Side-chain changes in an antibody against a Bdellovibrio ATPase

A surface that sets a histidine, cysteines and exposed backbone between acidic and basic side chains poses a mixed chemical problem: a binder has to cover nonpolar atoms while giving partners to the polar groups it takes out of water. Here that surface belonged to a putative cation-transporting ATPase from Bdellovibrio, possibly a single domain of it, and the binder was an antibody Fv. All structures and binding outcomes below were computed, and none was measured.

Target sequence: MKKLLAVTALLLSQTALAETITYEVEGMHCGSCAKSIKAQVCKMDGLEKCDVTVGKVIVSPKAGSTISQDQIQAAISKAGEYKIINSSKSK

Starting antibody: VH: EVQLVQSGAEVKKPGSSVKVSCKASGYTFTKYDIHWVRQAPGQGLEWIGEIDTRRGYTKYNQKFKDRATLTVDKSTSTAYMELSSLRSEDTAVYYCARMVILESGPVLTVWGQGTLVTVSS VL: DIQMTQSPSSVSASVGDRVTITCKASQSIDDFLAWYQQKPGKSPKLLIYKFNGLQSGVPSRFSDSGSGTDFTLTISSLQPEDFATYFCQQSYGFPFTFGGGTKVEIK

Here is the predicted structure of the unmutated complex.
Amino acid sequence: MKKLLAVTALLLSQTALAETITYEVEGMHCGSCAKSIKAQVCKMDGLEKCDVTVGKVIVSPKAGSTISQDQIQAAISKAGEYKIINSSKSK
Amino acid sequence: EVQLVQSGAEVKKPGSSVKVSCKASGYTFTKYDIHWVRQAPGQGLEWIGEIDTRRGYTKYNQKFKDRATLTVDKSTSTAYMELSSLRSEDTAVYYCARMVILESGPVLTVWGQGTLVTVSS
Amino acid sequence: DIQMTQSPSSVSASVGDRVTITCKASQSIDDFLAWYQQKPGKSPKLLIYKFNGLQSGVPSRFSDSGSGTDFTLTISSLQPEDFATYFCQQSYGFPFTFGGGTKVEIK
């Protein structure tokens, strides 16, 4: 019983590690805009994947980490007047 | 079909103002920014600024910041560009264009037909 | 402001010729460059945007290349409908800026 639960938890944990969150960001309309946002967001601890393209912030948390939308918005705001207007998840 | 239809040509005297309209149809107006670009006769294209059609936020080319005003009327799906203190070098065709983000970059995919503004005494 | 220097300012070529148009940015713009075509009396039309190759129904004879500061638009076999003025535009930094244009004339 305890060994089966541990294996199940590891499998669920591995599945969660593949989740990617894409944030749509208003005001990010230039290449240097994206570069400045990337510098702020992708230095955050707890990210396995981090990329920023014009209009989008794309992140995946590390195993055992959670990263909230509010934390991403706070990092974005250090680069300028930008606002998350939508989010979506993918595997 | 997605269209941007602009107001007609105008002849203006130096020191006056002009307001060009750009009516959008065939799409959700508030989902996409409108950019304004001008082209003087025999010259290249010059970016004037952009307006967020949902919130009305603007960004201007510094060259025009003191004289250009971009606005929208969401109820009529219409964007406006006003240019004040006109001079002869403001003679140009003025375009509105819809900006979309394609493959990580902003592009102007749909353009209005252009509005000729002639400034002469 | 990022200056876009486009060359040549005009070119006369025959149908079937290969035409190359260049744009040089005054600083790196990474790959944030688009090409527009403008026929006489008409609005500019988005021709090609880097990364997607043949996006937006562009005929396969059009291609672009480059990154950083040096960019080219190539028409591999010029057709009569390609008589137009071509503009590059950078979207790396505000204000957005255009090259001065290249007028392509058919001999």

Numbering ran sequentially along each chain, not by an antibody convention. In the starting model, heavy-chain CDR-H2 faced target E26, all three heavy-chain CDRs met target H29, and light-chain CDR-L3 lay along target H29 to K35. Each step altered the best design so far, called the template, and was compared with it.

Step 1 was heavy-chain R55M, replacing a CDR-H2 arginine that formed a salt bridge with target E26 and lay against E26 and K83. The modelled interaction got much weaker. The variant could not be placed reliably on the target. Methionine kept a long, flexible chain but no charge, so the missing salt bridge was a likely cause.

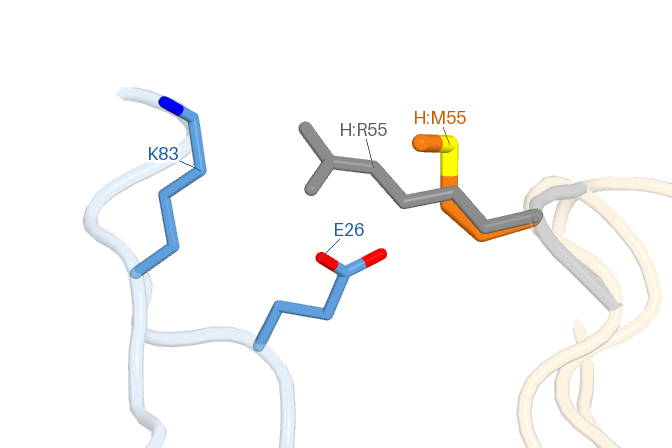
Heavy-chain R55M laid onto the template's pose, with the old side chain in gray, the new one in orange and target E26 and K83 in blue. In every panel, a dashed line is a polar contact in that particular model; the text goes by what most predictions agree on, which may be fewer bonds.

Step 2, heavy-chain R54E, changed the neighbouring arginine, also salt-bridged to target E26. The predicted effect was strongly negative. No dependable bound arrangement emerged, probably because reversing the charge turned attraction to the glutamate into repulsion.

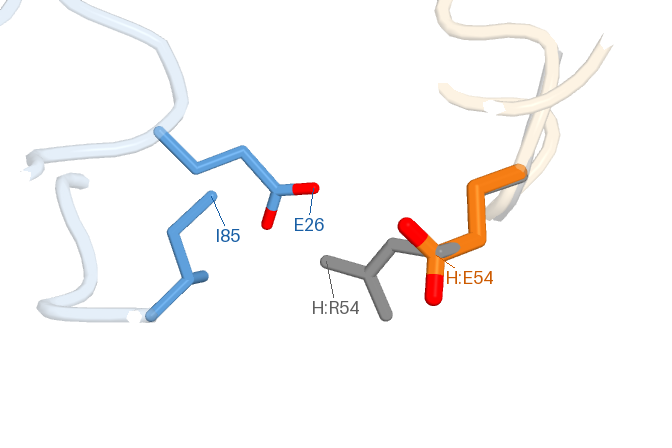
Heavy-chain R54E laid onto the template's pose, near target E26 and I85.

Step 3 made light-chain F94Y in CDR-L3, where the phenylalanine rested on target H29, C30 and C33. The modelled interaction got stronger, and the change entered the template. Tyrosine stayed on the cysteines but left H29, while light-chain F96 gained contact with target C30. The hydroxyl showed no hydrogen bond to the target, so the gain may have come from how the neighbouring rings settled together.

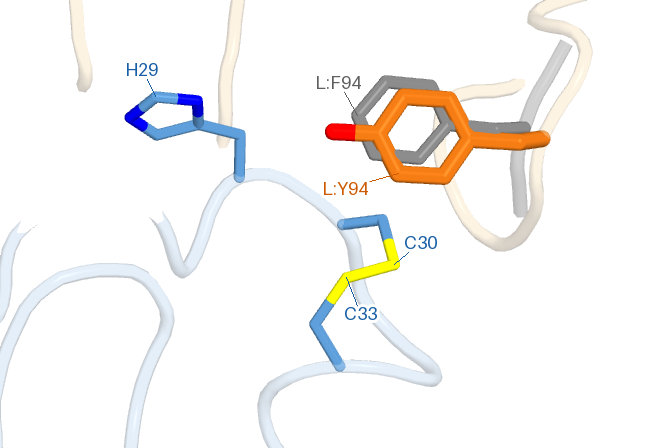
Light-chain F94Y beside target H29, C30 and C33.

In step 4, light-chain Y94K replaced that tyrosine on target C30 and C33. This had a large negative predicted effect. The antibody's placement became uncertain. A flexible, charged lysine was presumably a poor substitute for a flat ring over the fairly nonpolar cysteines.

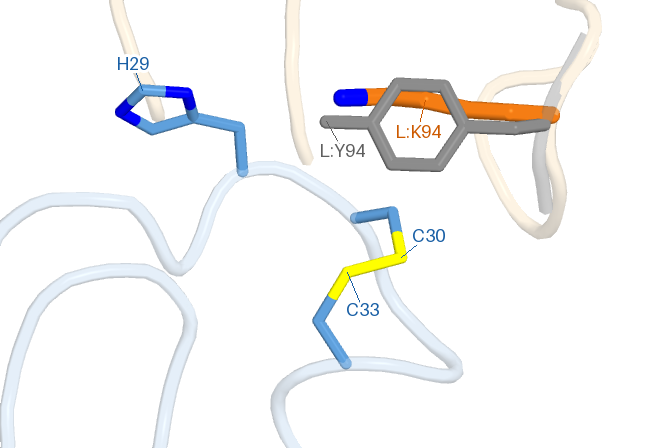
Light-chain Y94K laid onto the template's pose, near target H29, C30 and C33.

Step 5 was heavy-chain D52I in CDR-H2. The aspartate touched target E26, putting like charges close together. The predicted effect was positive, and isoleucine was carried forward. It lay against target E26 and H29. Heavy-chain E50 and light-chain F96 also gained packing against H29, and heavy-chain Y57 reached target E81, while heavy-chain S104 left target T53. Relief of repulsion and added nonpolar contact probably both helped.

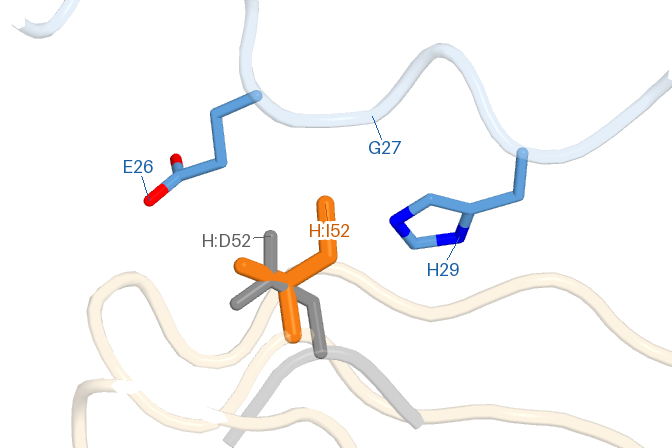
Heavy-chain D52I with target E26, G27 and H29.

Step 6, heavy-chain I52Y, put a ring where isoleucine met target E26 and H29. The modelled interaction weakened, so isoleucine stayed. Tyrosine kept those contacts and added target G27, but light-chain F96 lost its contact with H29. The larger side chain may have disturbed the fit around the histidine.

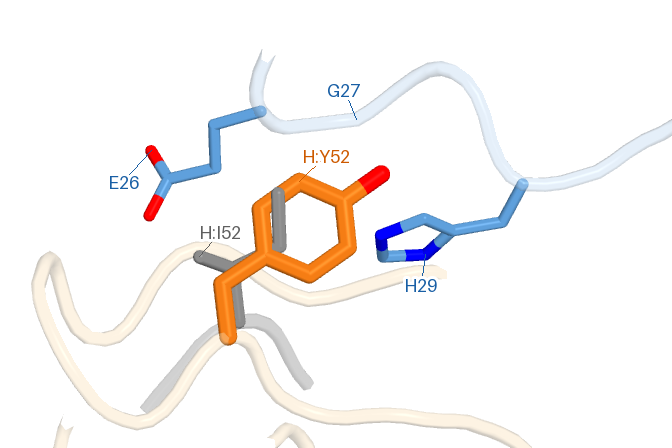
Heavy-chain I52Y with target E26, G27 and H29.

Step 7 made heavy-chain R55W, at the arginine that paired with the charge of target E26 and leaned on E26 and K83. The predicted effect was negative. Tryptophan touched and hydrogen-bonded to E26, but the salt bridge and K83 contact were gone. Heavy-chain S104 regained target T53, and light-chain F96 left target H29. A neutral hydrogen-bond donor apparently replaced only part of what arginine supplied.

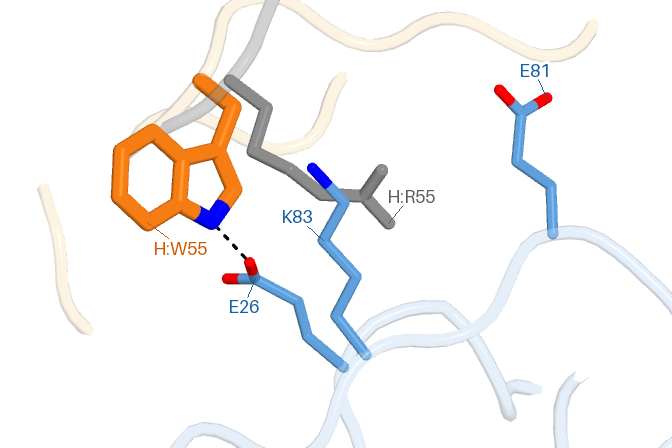
Heavy-chain R55W among target E26, E81 and K83.

Step 8 combined heavy-chain I101Y in CDR-H3 with light-chain F96N in CDR-L3. The isoleucine had touched target V54, and the phenylalanine target H29 and C30. Together they made the modelled interaction much weaker. Tyrosine spread over target M28, H29, V54 and G55, hydrogen-bonding to H29 and the M28 backbone. Asparagine only grazed H29, and heavy-chain I52 lost contact with it. Crowding by the new ring or loss of the old one could have been responsible, and the paired changes left this unresolved.

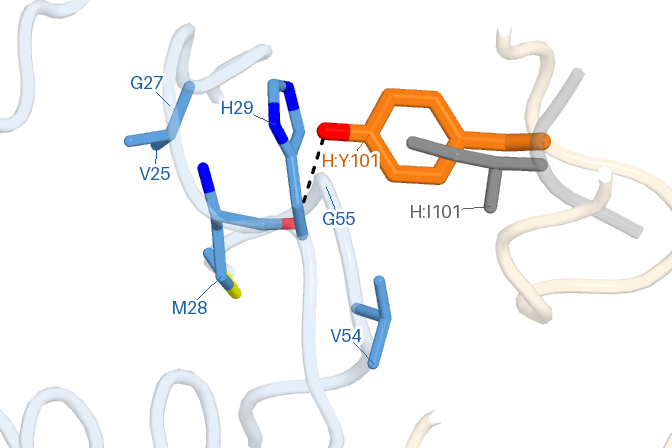
Heavy-chain I101Y with target V25, G27, M28, H29, V54 and G55.

In step 9, heavy-chain R54H replaced an arginine that lay against target E26 and formed a salt bridge with it. The result was a weaker modelled interaction. Histidine made only a hydrogen bond to E26. Being shorter and mostly neutral, it probably suited the carboxylate less well than arginine, though without the repulsion expected from glutamate.

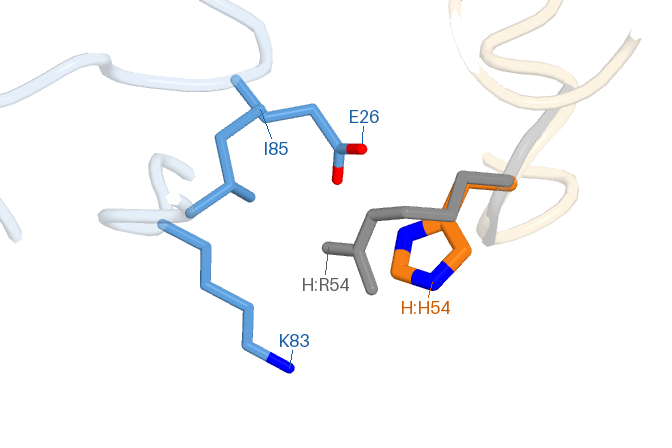
Heavy-chain R54H near target E26, K83 and I85.

Step 10 was light-chain S91Y, at a CDR-L3 residue whose backbone hydrogen-bonded to the backbone of target G31. The predicted effect was about neutral, and the template kept serine. The bond persisted with tyrosine. Elsewhere, heavy-chain R55 traded packing against target E26 for a hydrogen bond to the target E81 backbone. A contact made through the main chain plausibly depended little on the side chain.

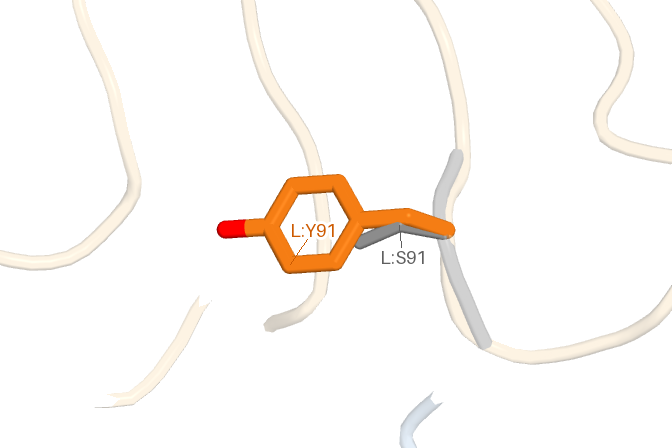
Light-chain S91Y, with no target residue near enough to be drawn.

Step 11 made heavy-chain P106K in CDR-H3, where proline sat against target H29. The modelled interaction became far weaker. Lysine found no lasting contact with the target. The change removed a compact nonpolar surface and may also have loosened the loop, since proline restricts backbone motion.

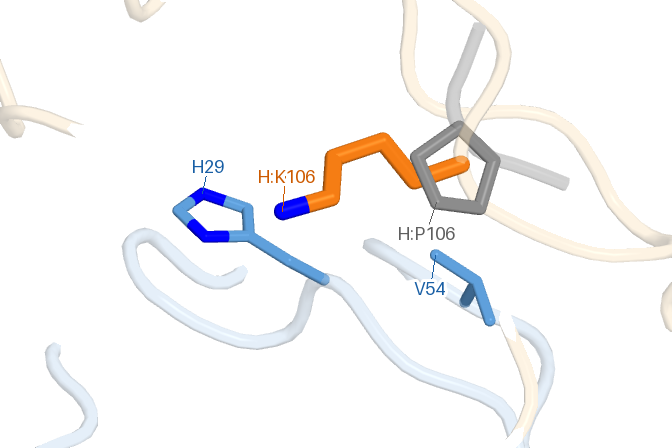
Heavy-chain P106K near target H29 and V54.

Step 12, heavy-chain I52F, again changed the isoleucine touching target E26 and H29. Its predicted effect was negative. Like tyrosine, phenylalanine contacted target E26, G27 and H29. That both fell short suggested a problem with the ring's size or shape rather than with the hydroxyl.

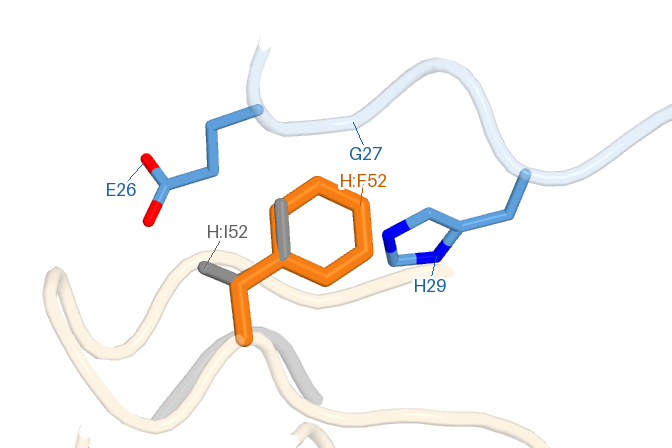
Heavy-chain I52F with target E26, G27 and H29.

Step 13 paired heavy-chain M99L and I101M in CDR-H3, where the old residues touched target H29 and V54, respectively. The modelled interaction got weaker, and the pair was set aside. Leucine kept H29 and the new methionine reached both H29 and V54, but heavy-chain I52 left H29 and light-chain F96 left target C30. This step alone could not assign the loss to either change.

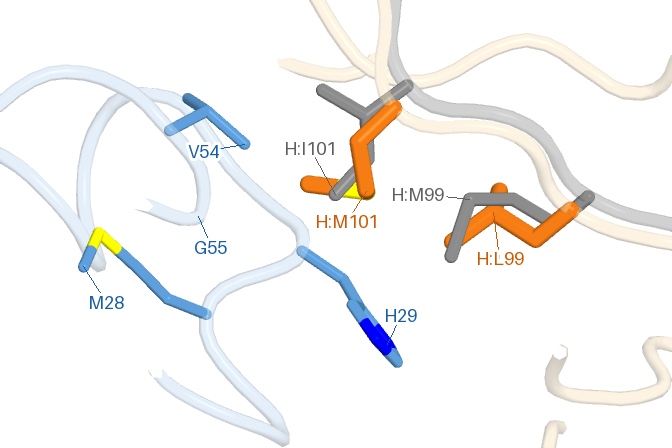
Heavy-chain M99L and I101M with target M28, H29, V54 and G55.

Step 14 made heavy-chain M99L by itself, replacing the methionine against target H29. The predicted effect was positive, and leucine joined the template. It still touched H29, although heavy-chain E50 and I52 no longer packed there. Heavy-chain R55 gained a hydrogen bond to the target E81 backbone and lost its packing against target E26. The contacts did not clearly explain the gain; perhaps the less flexible leucine fitted better. The comparison did point to I101M as the liability in step 13, at least alongside leucine.

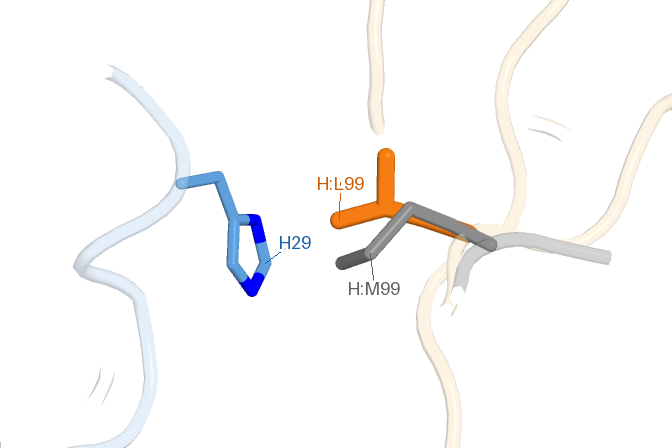
Heavy-chain M99L beside target H29.

Step 15 combined light-chain S91M and F96L. Serine had its backbone bond to target G31, and phenylalanine touched target C30. The modelled interaction came out weaker. Methionine preserved the backbone bond, while leucine made no consistent target contact; heavy-chain R55 gained a salt bridge to target E81. Given the earlier tolerance at light-chain 91, loss of the ring seemed the likelier cause, though it was not isolated.

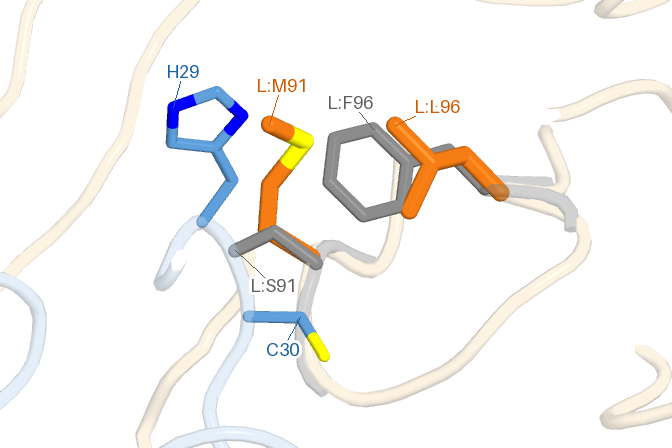
Light-chain S91M and F96L near target H29 and C30.

Step 16 combined light-chain Y94F and F96Y. The tyrosine had covered target C30 and C33, and the phenylalanine had touched C30. The modelled interaction strengthened, and both changes were kept. The restored F94 lay against target H29, C30 and C33, while Y96 exchanged the C30 contact for a hydrogen bond to the H29 backbone. Heavy-chain R55 gained a salt bridge to target E81. A hydroxyl may have been better placed at 96 than at 94, but F96Y was never tried alone, so the credit went to the pair.

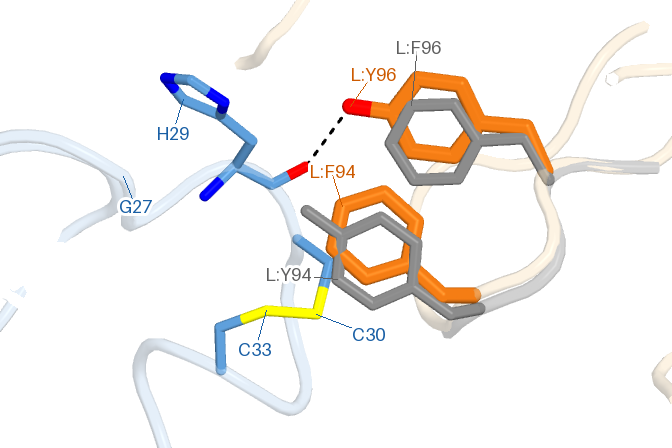
Light-chain Y94F and F96Y with target G27, H29, C30 and C33.

That design was the best overall, with a modelled interaction much stronger than at the start and a confidently predicted interface. It carried heavy-chain D52I and M99L and light-chain F96Y, light-chain 94 having returned to phenylalanine.

Final antibody: VH: EVQLVQSGAEVKKPGSSVKVSCKASGYTFTKYDIHWVRQAPGQGLEWIGEIITRRGYTKYNQKFKDRATLTVDKSTSTAYMELSSLRSEDTAVYYCARLVILESGPVLTVWGQGTLVTVSS VL: DIQMTQSPSSVSASVGDRVTITCKASQSIDDFLAWYQQKPGKSPKLLIYKFNGLQSGVPSRFSDSGSGTDFTLTISSLQPEDFATYFCQQSYGFPYTFGGGTKVEIK

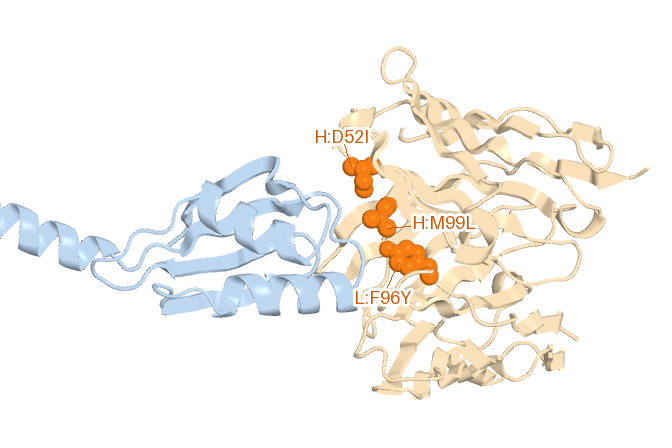
The whole final complex, with the target in pale blue, the antibody in pale orange and side chains that differ from the start as orange spheres.

At target E26 and E81, the predictions favored positive charge: arginine at heavy-chain 54 and 55, with isoleucine preferred to an acid or a ring at 52. Around target H29 and V54 they favored compact nonpolar residues, namely heavy-chain L99, I101 and P106. Along target H29, C30 and C33 they favored aromatic rings at light-chain 94 and 96, with F94 and Y96 the best pairing tried.

Other contacts came from residues that were never varied. Heavy-chain D33 and E50 hydrogen-bonded to target H29, light-chain D30 paired with target K35, light-chain F32 covered target G31 and V54, and light-chain Y92 bonded to target G31, S32 and K35. Light-chain 91 contributed through its backbone and tolerated tyrosine.

The predictions argued against replacing either arginine, placing lysine at light-chain 94 or heavy-chain 106, and, less certainly because those changes came in pairs, lengthening the side chain at heavy-chain 101 or removing the ring at light-chain 96. Matching local charge and shape was favored over simply touching more of the target.